The target is a peroxiredoxin from unclassified Chloroflexota.

Target sequence: MPTKGTVSLKSGALRQAATSWKERTEGTGAEGATSPEELLAAAHASCFSMALSARVAKAGAPATKLEVSAKVTFGPLPGGGNGVSSSALSVRASAPGLTAEKLRELAEDAAKNCPLSKALEGNVAISVQSALV

Starting antibody Fv, with heavy and light chains each numbered sequentially: VH: QVQLVQSGAEVKKPGASVKVSCKASGYTFTFYYMEWVRQAPRQGLEWMGEINLLSDATRLNQKFKDRVTMTRDTSTSTVYMELSSLRSEDTAVYYCARIARGAAFNYWGQGTLVTVSS VL: DIVMTQTPLSLSVTPGQPASISCRSSQSLVYDGGISRLYWYLHKPGQPPQLLIYEASNRFSGVPDRFSGSGSGTDFTLKISRVEAEDVGVYYCMQWSPDSATFGGGTKVEIK

This is the structural model for those sequences.
Amino acid sequence: MPTKGTVSLKSGALRQAATSWKERTEGTGAEGATSPEELLAAAHASCFSMALSARVAKAGAPATKLEVSAKVTFGPLPGGGNGVSSSALSVRASAPGLTAEKLRELAEDAAKNCPLSKALEGNVAISVQSALV
Amino acid sequence: QVQLVQSGAEVKKPGASVKVSCKASGYTFTFYYMEWVRQAPRQGLEWMGEINLLSDATRLNQKFKDRVTMTRDTSTSTVYMELSSLRSEDTAVYYCARIARGAAFNYWGQGTLVTVSS
Amino acid sequence: DIVMTQTPLSLSVTPGQPASISCRSSQSLVYDGGISRLYWYLHKPGQPPQLLIYEASNRFSGVPDRFSGSGSGTDFTLKISRVEAEDVGVYYCMQWSPDSATFGGGTKVEIK
């Protein structure tokens, strides 16, 4: 595996990011470096955010702000080898008129059914926690 | 191969509780939700709720919300559904079910008959 | 709650003839960019329910092509182009919204 590299998007929407295998498995990250699991977390969080936004709007409580993050765990897999085993989503929502219970239900469904969650299904354990702010 | 093996049939009196277990094997337990569905005699299927097996978060059918508790034990790969304050209308076969990847519920336990009678 | 209305309640069909089952929801089942979260199951006596169609129109793996699903939004149809003896049982539609899953009342299909 190369020890360093860069990635970019064809659209140019994401600036080039450095990657490091050593930082992924041993360190806290070099300055400006990211990792495959951080990029996956960003993609999963983005996918979830859009799916949740649509659900809260359909429920009559459009969000004014959704702050979403994901923590993707890379490490030993149950069947051997290393890989991604979990993605833990977190959302803080500003959505006037939405109850915390309704937010939790919609967030759970979005975490279960957004396109990237469907891609991870069967290989990655997914969880979500939510809070109104 | 995916298997869901449920606890045996139970006979209960009105007002009691029942706890049905569902032991999963053949896959990584926390990678999927578990669903609970029941069918009363000569009645249709009724979804009771689901549990996220990583977090234990639940979504419950509002009809049962105050009477249903769903839990899991990741060390034994076992899910539990407890229904309290039983009524004769709760006589049914109770199923646990898991999705087939990319689709919907298609791996089902064998069912657990719960009979509520005086 | 989303109410699922299924018609007819029963069908008695000559072997080899078509069957059509209707399912109507009280609210749109469209999510995630146009996906109708509507599912069809067959429940045969003595067996667990089996999935036939997912997301309105997709046949599940191993389901014969004589089964087809159609519809979007609130109105859905399951068609069996030629009913066979093995198709006997109770057919259910199911919606799986963010709040809950709800089954229709069922349609019993019998051979006459």

All structures and outcomes here come from computation, and none is measured.

The first candidate pairs light R37E with light P98T. The predicted verdict is a large loss. Light Arg37 forms a salt bridge with target Asp109, while light Pro98 rests against target Arg55, Leu106 and Asp109. The variant cannot be placed reliably, but a glutamate at light 37 would plausibly repel the aspartate that the arginine attracts.

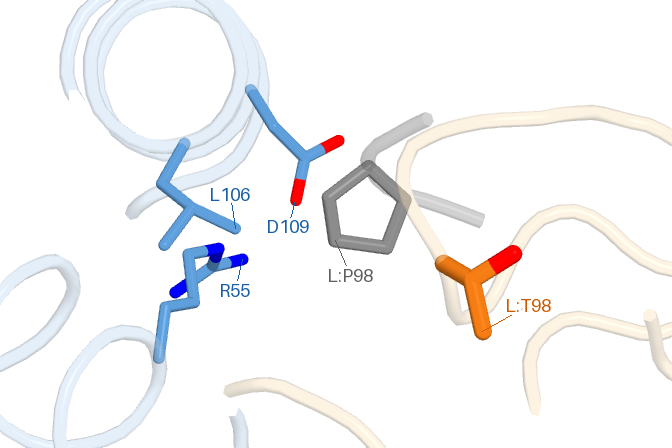
Light P98T, with the old side chain in gray, the new one in orange, and target Arg55, Leu106 and Asp109 in blue. The close-ups each come from a single predicted structure, whose polar contacts are dashed; only those that persist from model to model count as bonds in the text.

If the binder is given heavy N52Y and light V30Q, it is expected to bind far worse. Heavy Asn52 hydrogen-bonds to target Glu108 and the backbone of Ile126, and light Val30 uses its backbone to bond to target Lys58. No dependable structure emerges, though tyrosine may be too large for the asparagine's short polar links.

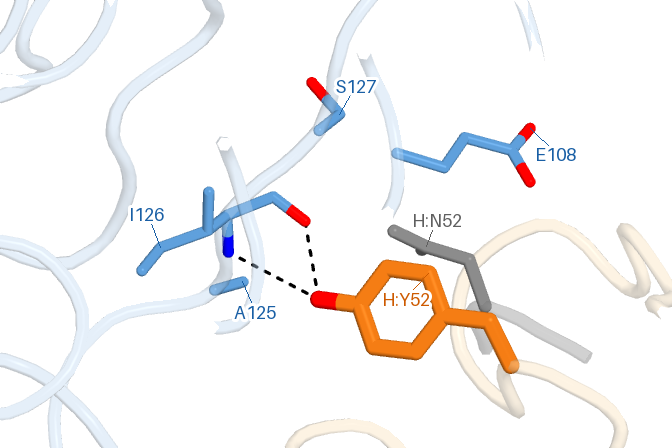
Heavy N52Y beside target Glu108, Ala125, Ile126 and Ser127.

Predicted binding after light R37Q and light P98H is much weaker, and the new contacts are uncertain. Glutamine is neutral, so repulsion cannot explain both losses at these positions. The likelier common cause is giving up the salt bridge to target Asp109, the proline's compact fit, or both.

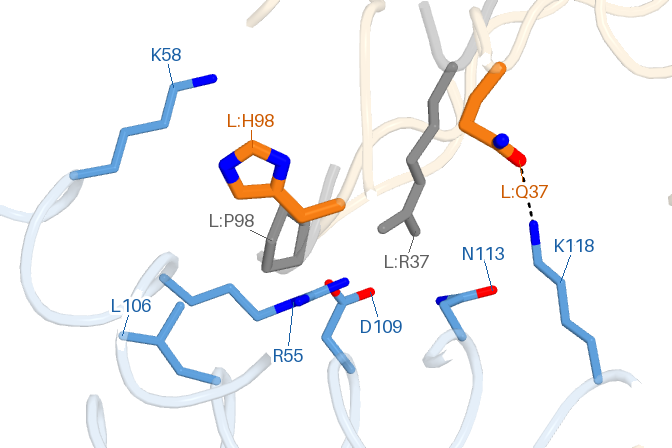
Light R37Q and P98H with target Arg55, Lys58, Leu106, Asp109, Asn113 and Lys118.

Per the model, heavy F31S with light I35D moves binding far below the running best. Heavy Phe31 lies along target Gly122 to Ala125, whereas light Ile35 only grazes target Lys118. The variant has no trustworthy placement, but serine probably covers little of the surface that the ring does.

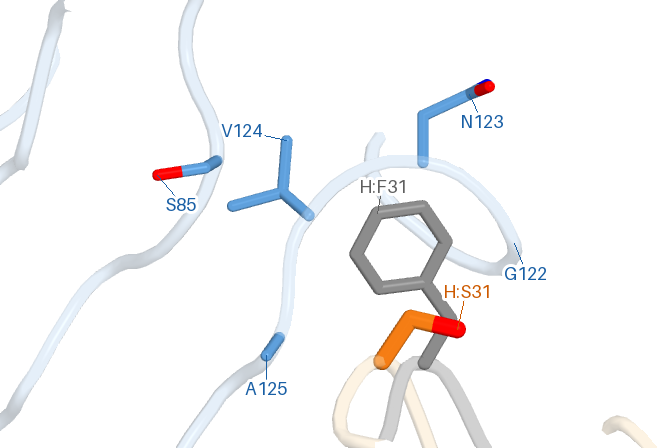
Heavy F31S with target Ser85 and Gly122 to Ala125.

Combining heavy I99H with light Y31D greatly weakens predicted binding. Heavy Ile99 sits against target Glu121, and light Tyr31 against target Lys58. Both replacements look like reasonable partners for those charges, yet the model settles on no clear arrangement, leaving the cause open.

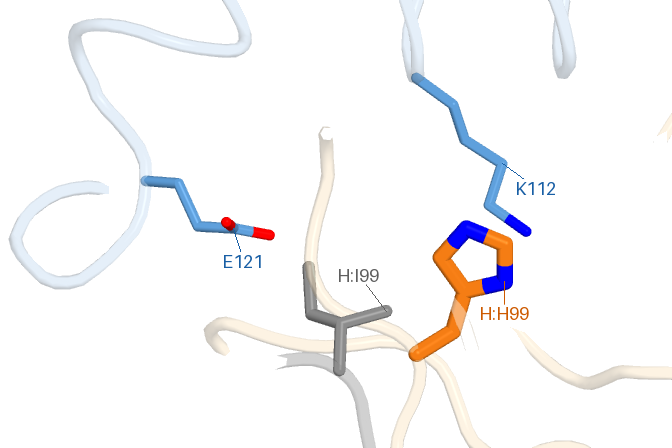
Heavy I99H near target Lys112 and Glu121.

Next come heavy T28Y and light I35W, and the computed verdict is a loss. The original residues merely brush target Pro78 and Lys118, respectively. Large rings may crowd these lightly contacted spots, though there is no reliable structure to confirm it.

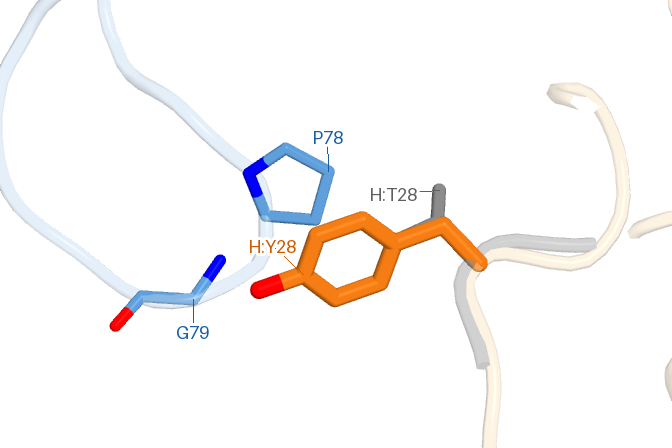
Heavy T28Y beside target Pro78 and Gly79.

Given heavy Y32H and heavy I99T, the binder is predicted to bind worse. Heavy His32 trades the tyrosine's contact with target Gly122 for a hydrogen bond to Glu121, while heavy Thr99 loses touch with that glutamate. The light chain picks up contacts with target Lys58 and Asn113. Those gains may be outweighed as heavy Glu35 loses its salt bridge to target Lys112, and heavy Asn52 and Leu54 let go of target Ile126.

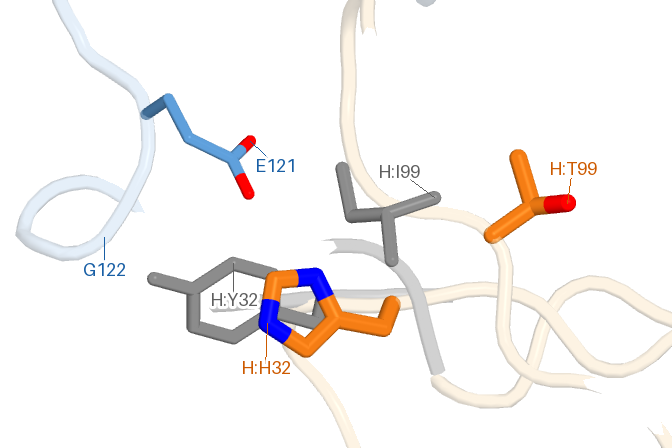
Heavy Y32H and I99T with target Glu121 and Gly122.

Modelled binding after heavy I99N and light D32E is far weaker, with no convincing fit to inspect. Light Asp32 forms a salt bridge with target Arg55. Glutamate keeps the charge, but its extra length might spoil the geometry. Losing the contact between heavy Ile99 and target Glu121 could also contribute.

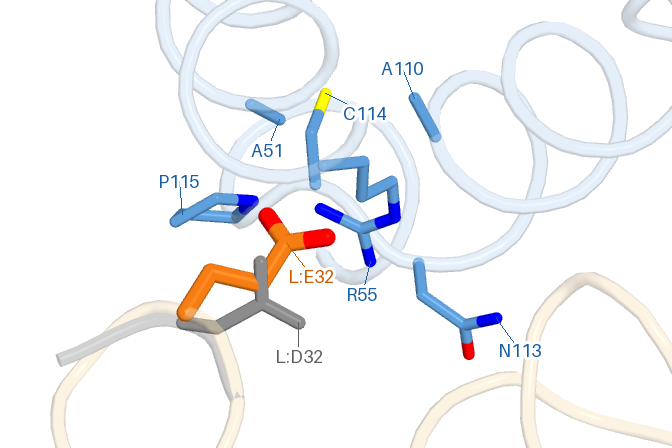
Light D32E, overlaid on the earlier design's pose, with target residues including Arg55, Asn113 and Pro115.

In the model, heavy Y33E with light P98R sends binding sharply downward. Heavy Tyr33 hydrogen-bonds to target Glu108 and leans on it and Lys112. The new arrangement is uncertain, but both changes risk repulsion: a glutamate beside target Glu108, and an arginine where the proline meets target Arg55.

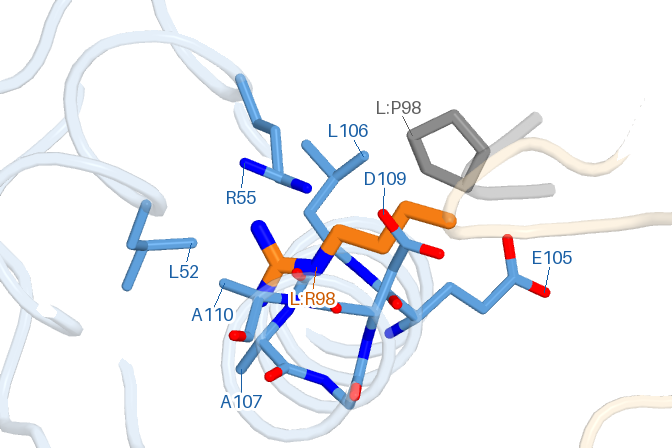
Light P98R, overlaid on the earlier design's pose, with target Leu52, Arg55 and Glu105 to Ala110.

Making heavy F105M and light W96D together improves predicted binding. Heavy 105 has no lasting target contact before or after. Light Trp96 lies against target Lys112, whereas the new aspartate sits near the like-charged target Asp109. Heavy Glu35 also loses its salt bridge, and heavy Arg59 its packing against target Glu105 and Glu108. Against all that, the backbone of heavy Arg101 gains a hydrogen bond to target Glu121, so the contacts explain the gain poorly. This candidate replaces the starting design as the running best.

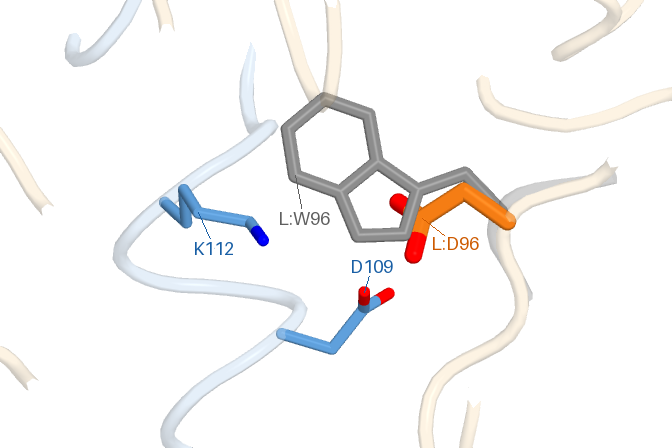
Light W96D with target Asp109 and Lys112.

For heavy F31H with light D32Q, the predicted verdict is a large loss. Histidine keeps a ring at the position facing target Gly122 to Ala125, but glutamine removes the charge that pairs with target Arg55. That missing salt bridge is a plausible cause, although the variant's contacts cannot be established.

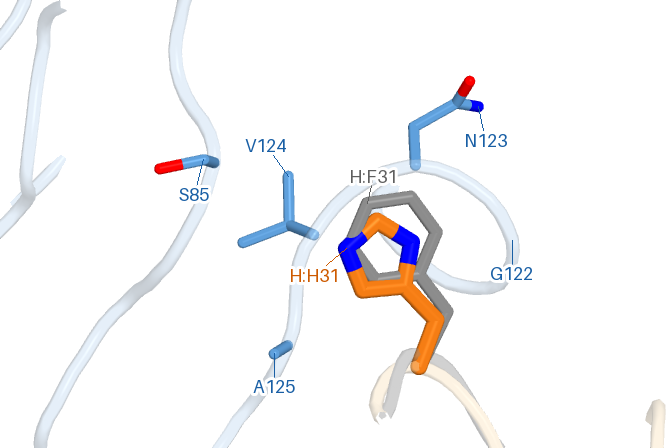
Heavy F31H, overlaid on the earlier design's pose, with target Ser85 and Gly122 to Ala125.

If the binder receives heavy L54P and light P98L, it is expected to bind worse. Heavy Leu54 spans target Ala125, Ile126 and Ser127, while proline reaches only Ala125. Light Leu98 keeps target Asp109 but loses Leu106. Thinner packing at both sites may explain the drop, despite a salt bridge gained between light Asp99 and target Lys102.

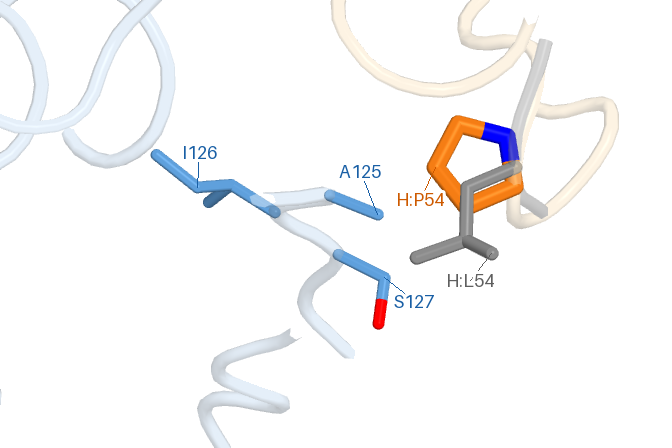
Heavy L54P along target Ala125, Ile126 and Ser127.

Computed binding after heavy A100H and light Y31D is about the same, so the running best stays. Heavy 100 skims target Glu121 with either side chain, and light 31 gives up what is by now a faint contact with target Lys58. This tolerance hints that heavy I99H was the costlier change when paired with light Y31D, though the background differs.

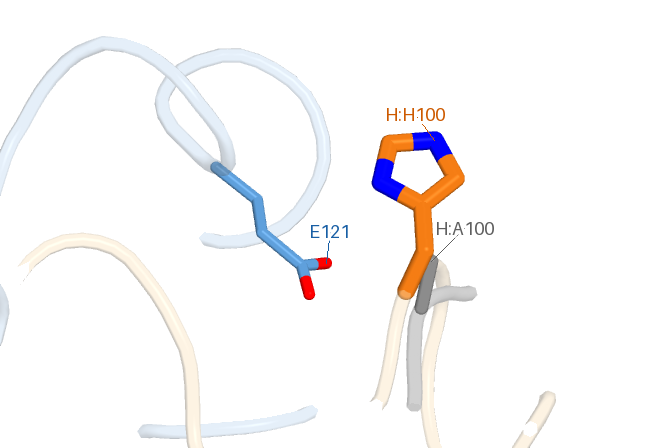
Heavy A100H beside target Glu121.

Per the model, heavy F31H with heavy A57Y moves binding upward, and both are carried forward. Heavy His31 keeps the phenylalanine's contacts from target Gly122 to Ala125 and adds a hydrogen bond to the Gly122 backbone. Heavy Ala57 hardly reaches target Glu108, whereas tyrosine lies against both it and Arg104. Some contact with target Ala125 and Ile126 is lost elsewhere. Neither change is isolated, but the result casts further suspicion on light D32Q in the earlier pairing with heavy F31H.

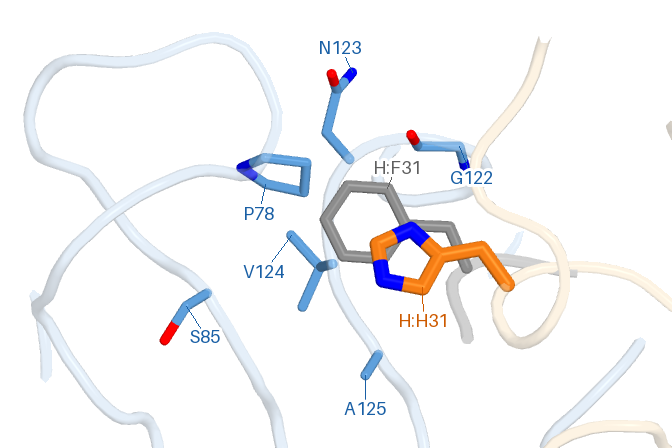
Heavy F31H with target Pro78, Ser85 and Gly122 to Ala125.

Adding heavy Y57W and heavy A100D weakens predicted binding. Tryptophan keeps the tyrosine's contacts and extends to target Glu105. The aspartate, however, puts a negative charge beside target Glu121, where alanine makes only a glancing contact. That repulsion may outweigh any extra packing.

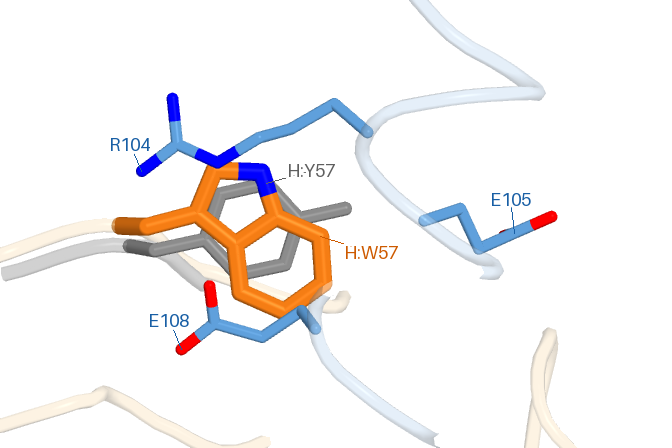
Heavy Y57W against target Arg104, Glu105 and Glu108.

For heavy I99S with heavy A103I, the computed verdict is a gain, and both are kept. Heavy Ser99 nearly withdraws from target Lys112, which the isoleucine presses against in the running best, and heavy 103 has no consistent target contact either way. The gains appear nearby: heavy Glu35 recovers its salt bridge to target Lys112, while heavy Arg101 settles against that lysine and hydrogen-bonds to the backbone of target Ala111. Some packing at target Gly122 is lost. The pair may reshape the CDR-H3 loop. Since histidine, threonine and asparagine at heavy 99 all appear in losing candidates, polarity alone is an unlikely explanation.

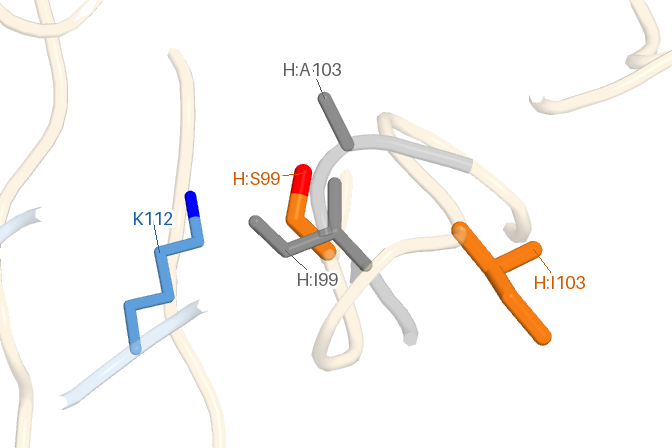
Heavy I99S and A103I with target Lys112.

This last candidate is the best overall and is predicted to bind far better than the start. It carries heavy F31H, A57Y, I99S, A103I and F105M, plus light W96D.

Final sequence: VH: QVQLVQSGAEVKKPGASVKVSCKASGYTFTHYYMEWVRQAPRQGLEWMGEINLLSDYTRLNQKFKDRVTMTRDTSTSTVYMELSSLRSEDTAVYYCARSARGIAMNYWGQGTLVTVSS VL: DIVMTQTPLSLSVTPGQPASISCRSSQSLVYDGGISRLYWYLHKPGQPPQLLIYEASNRFSGVPDRFSGSGSGTDFTLKISRVEAEDVGVYYCMQDSPDSATFGGGTKVEIK

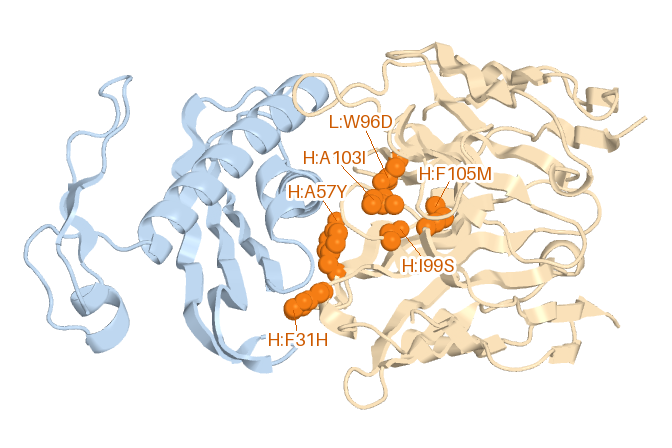
The final complex, with the target in pale blue, the binder in pale orange and side chains that differ from the start as orange spheres.

The predictions favor a binder that answers this target's charges: heavy Glu35 and Glu50 for target Lys112, light Asp32 for target Arg55, light Glu55 for target Lys118, and light Arg37 for target Asp109. They also favor rings at heavy 31, 33 and 57, covering target Asn123 to Ala125, Lys112, and Arg104 with Glu108, respectively. A short polar heavy Asn52 bonds to target Glu108, while heavy Leu54 and light Pro98 supply nonpolar packing. The long heavy Arg101 reaches target Ala111, Lys112 and Glu121, apparently helped by neighbors that scarcely touch the target themselves.

The changes to avoid are those that remove the charges at light 32 and 37, replace light Pro98, shrink heavy 31 or 54, put bulk at heavy 52, or set an acid beside target Glu108 or Glu121. Every candidate carries two changes, so each of these single-position lessons remains an inference.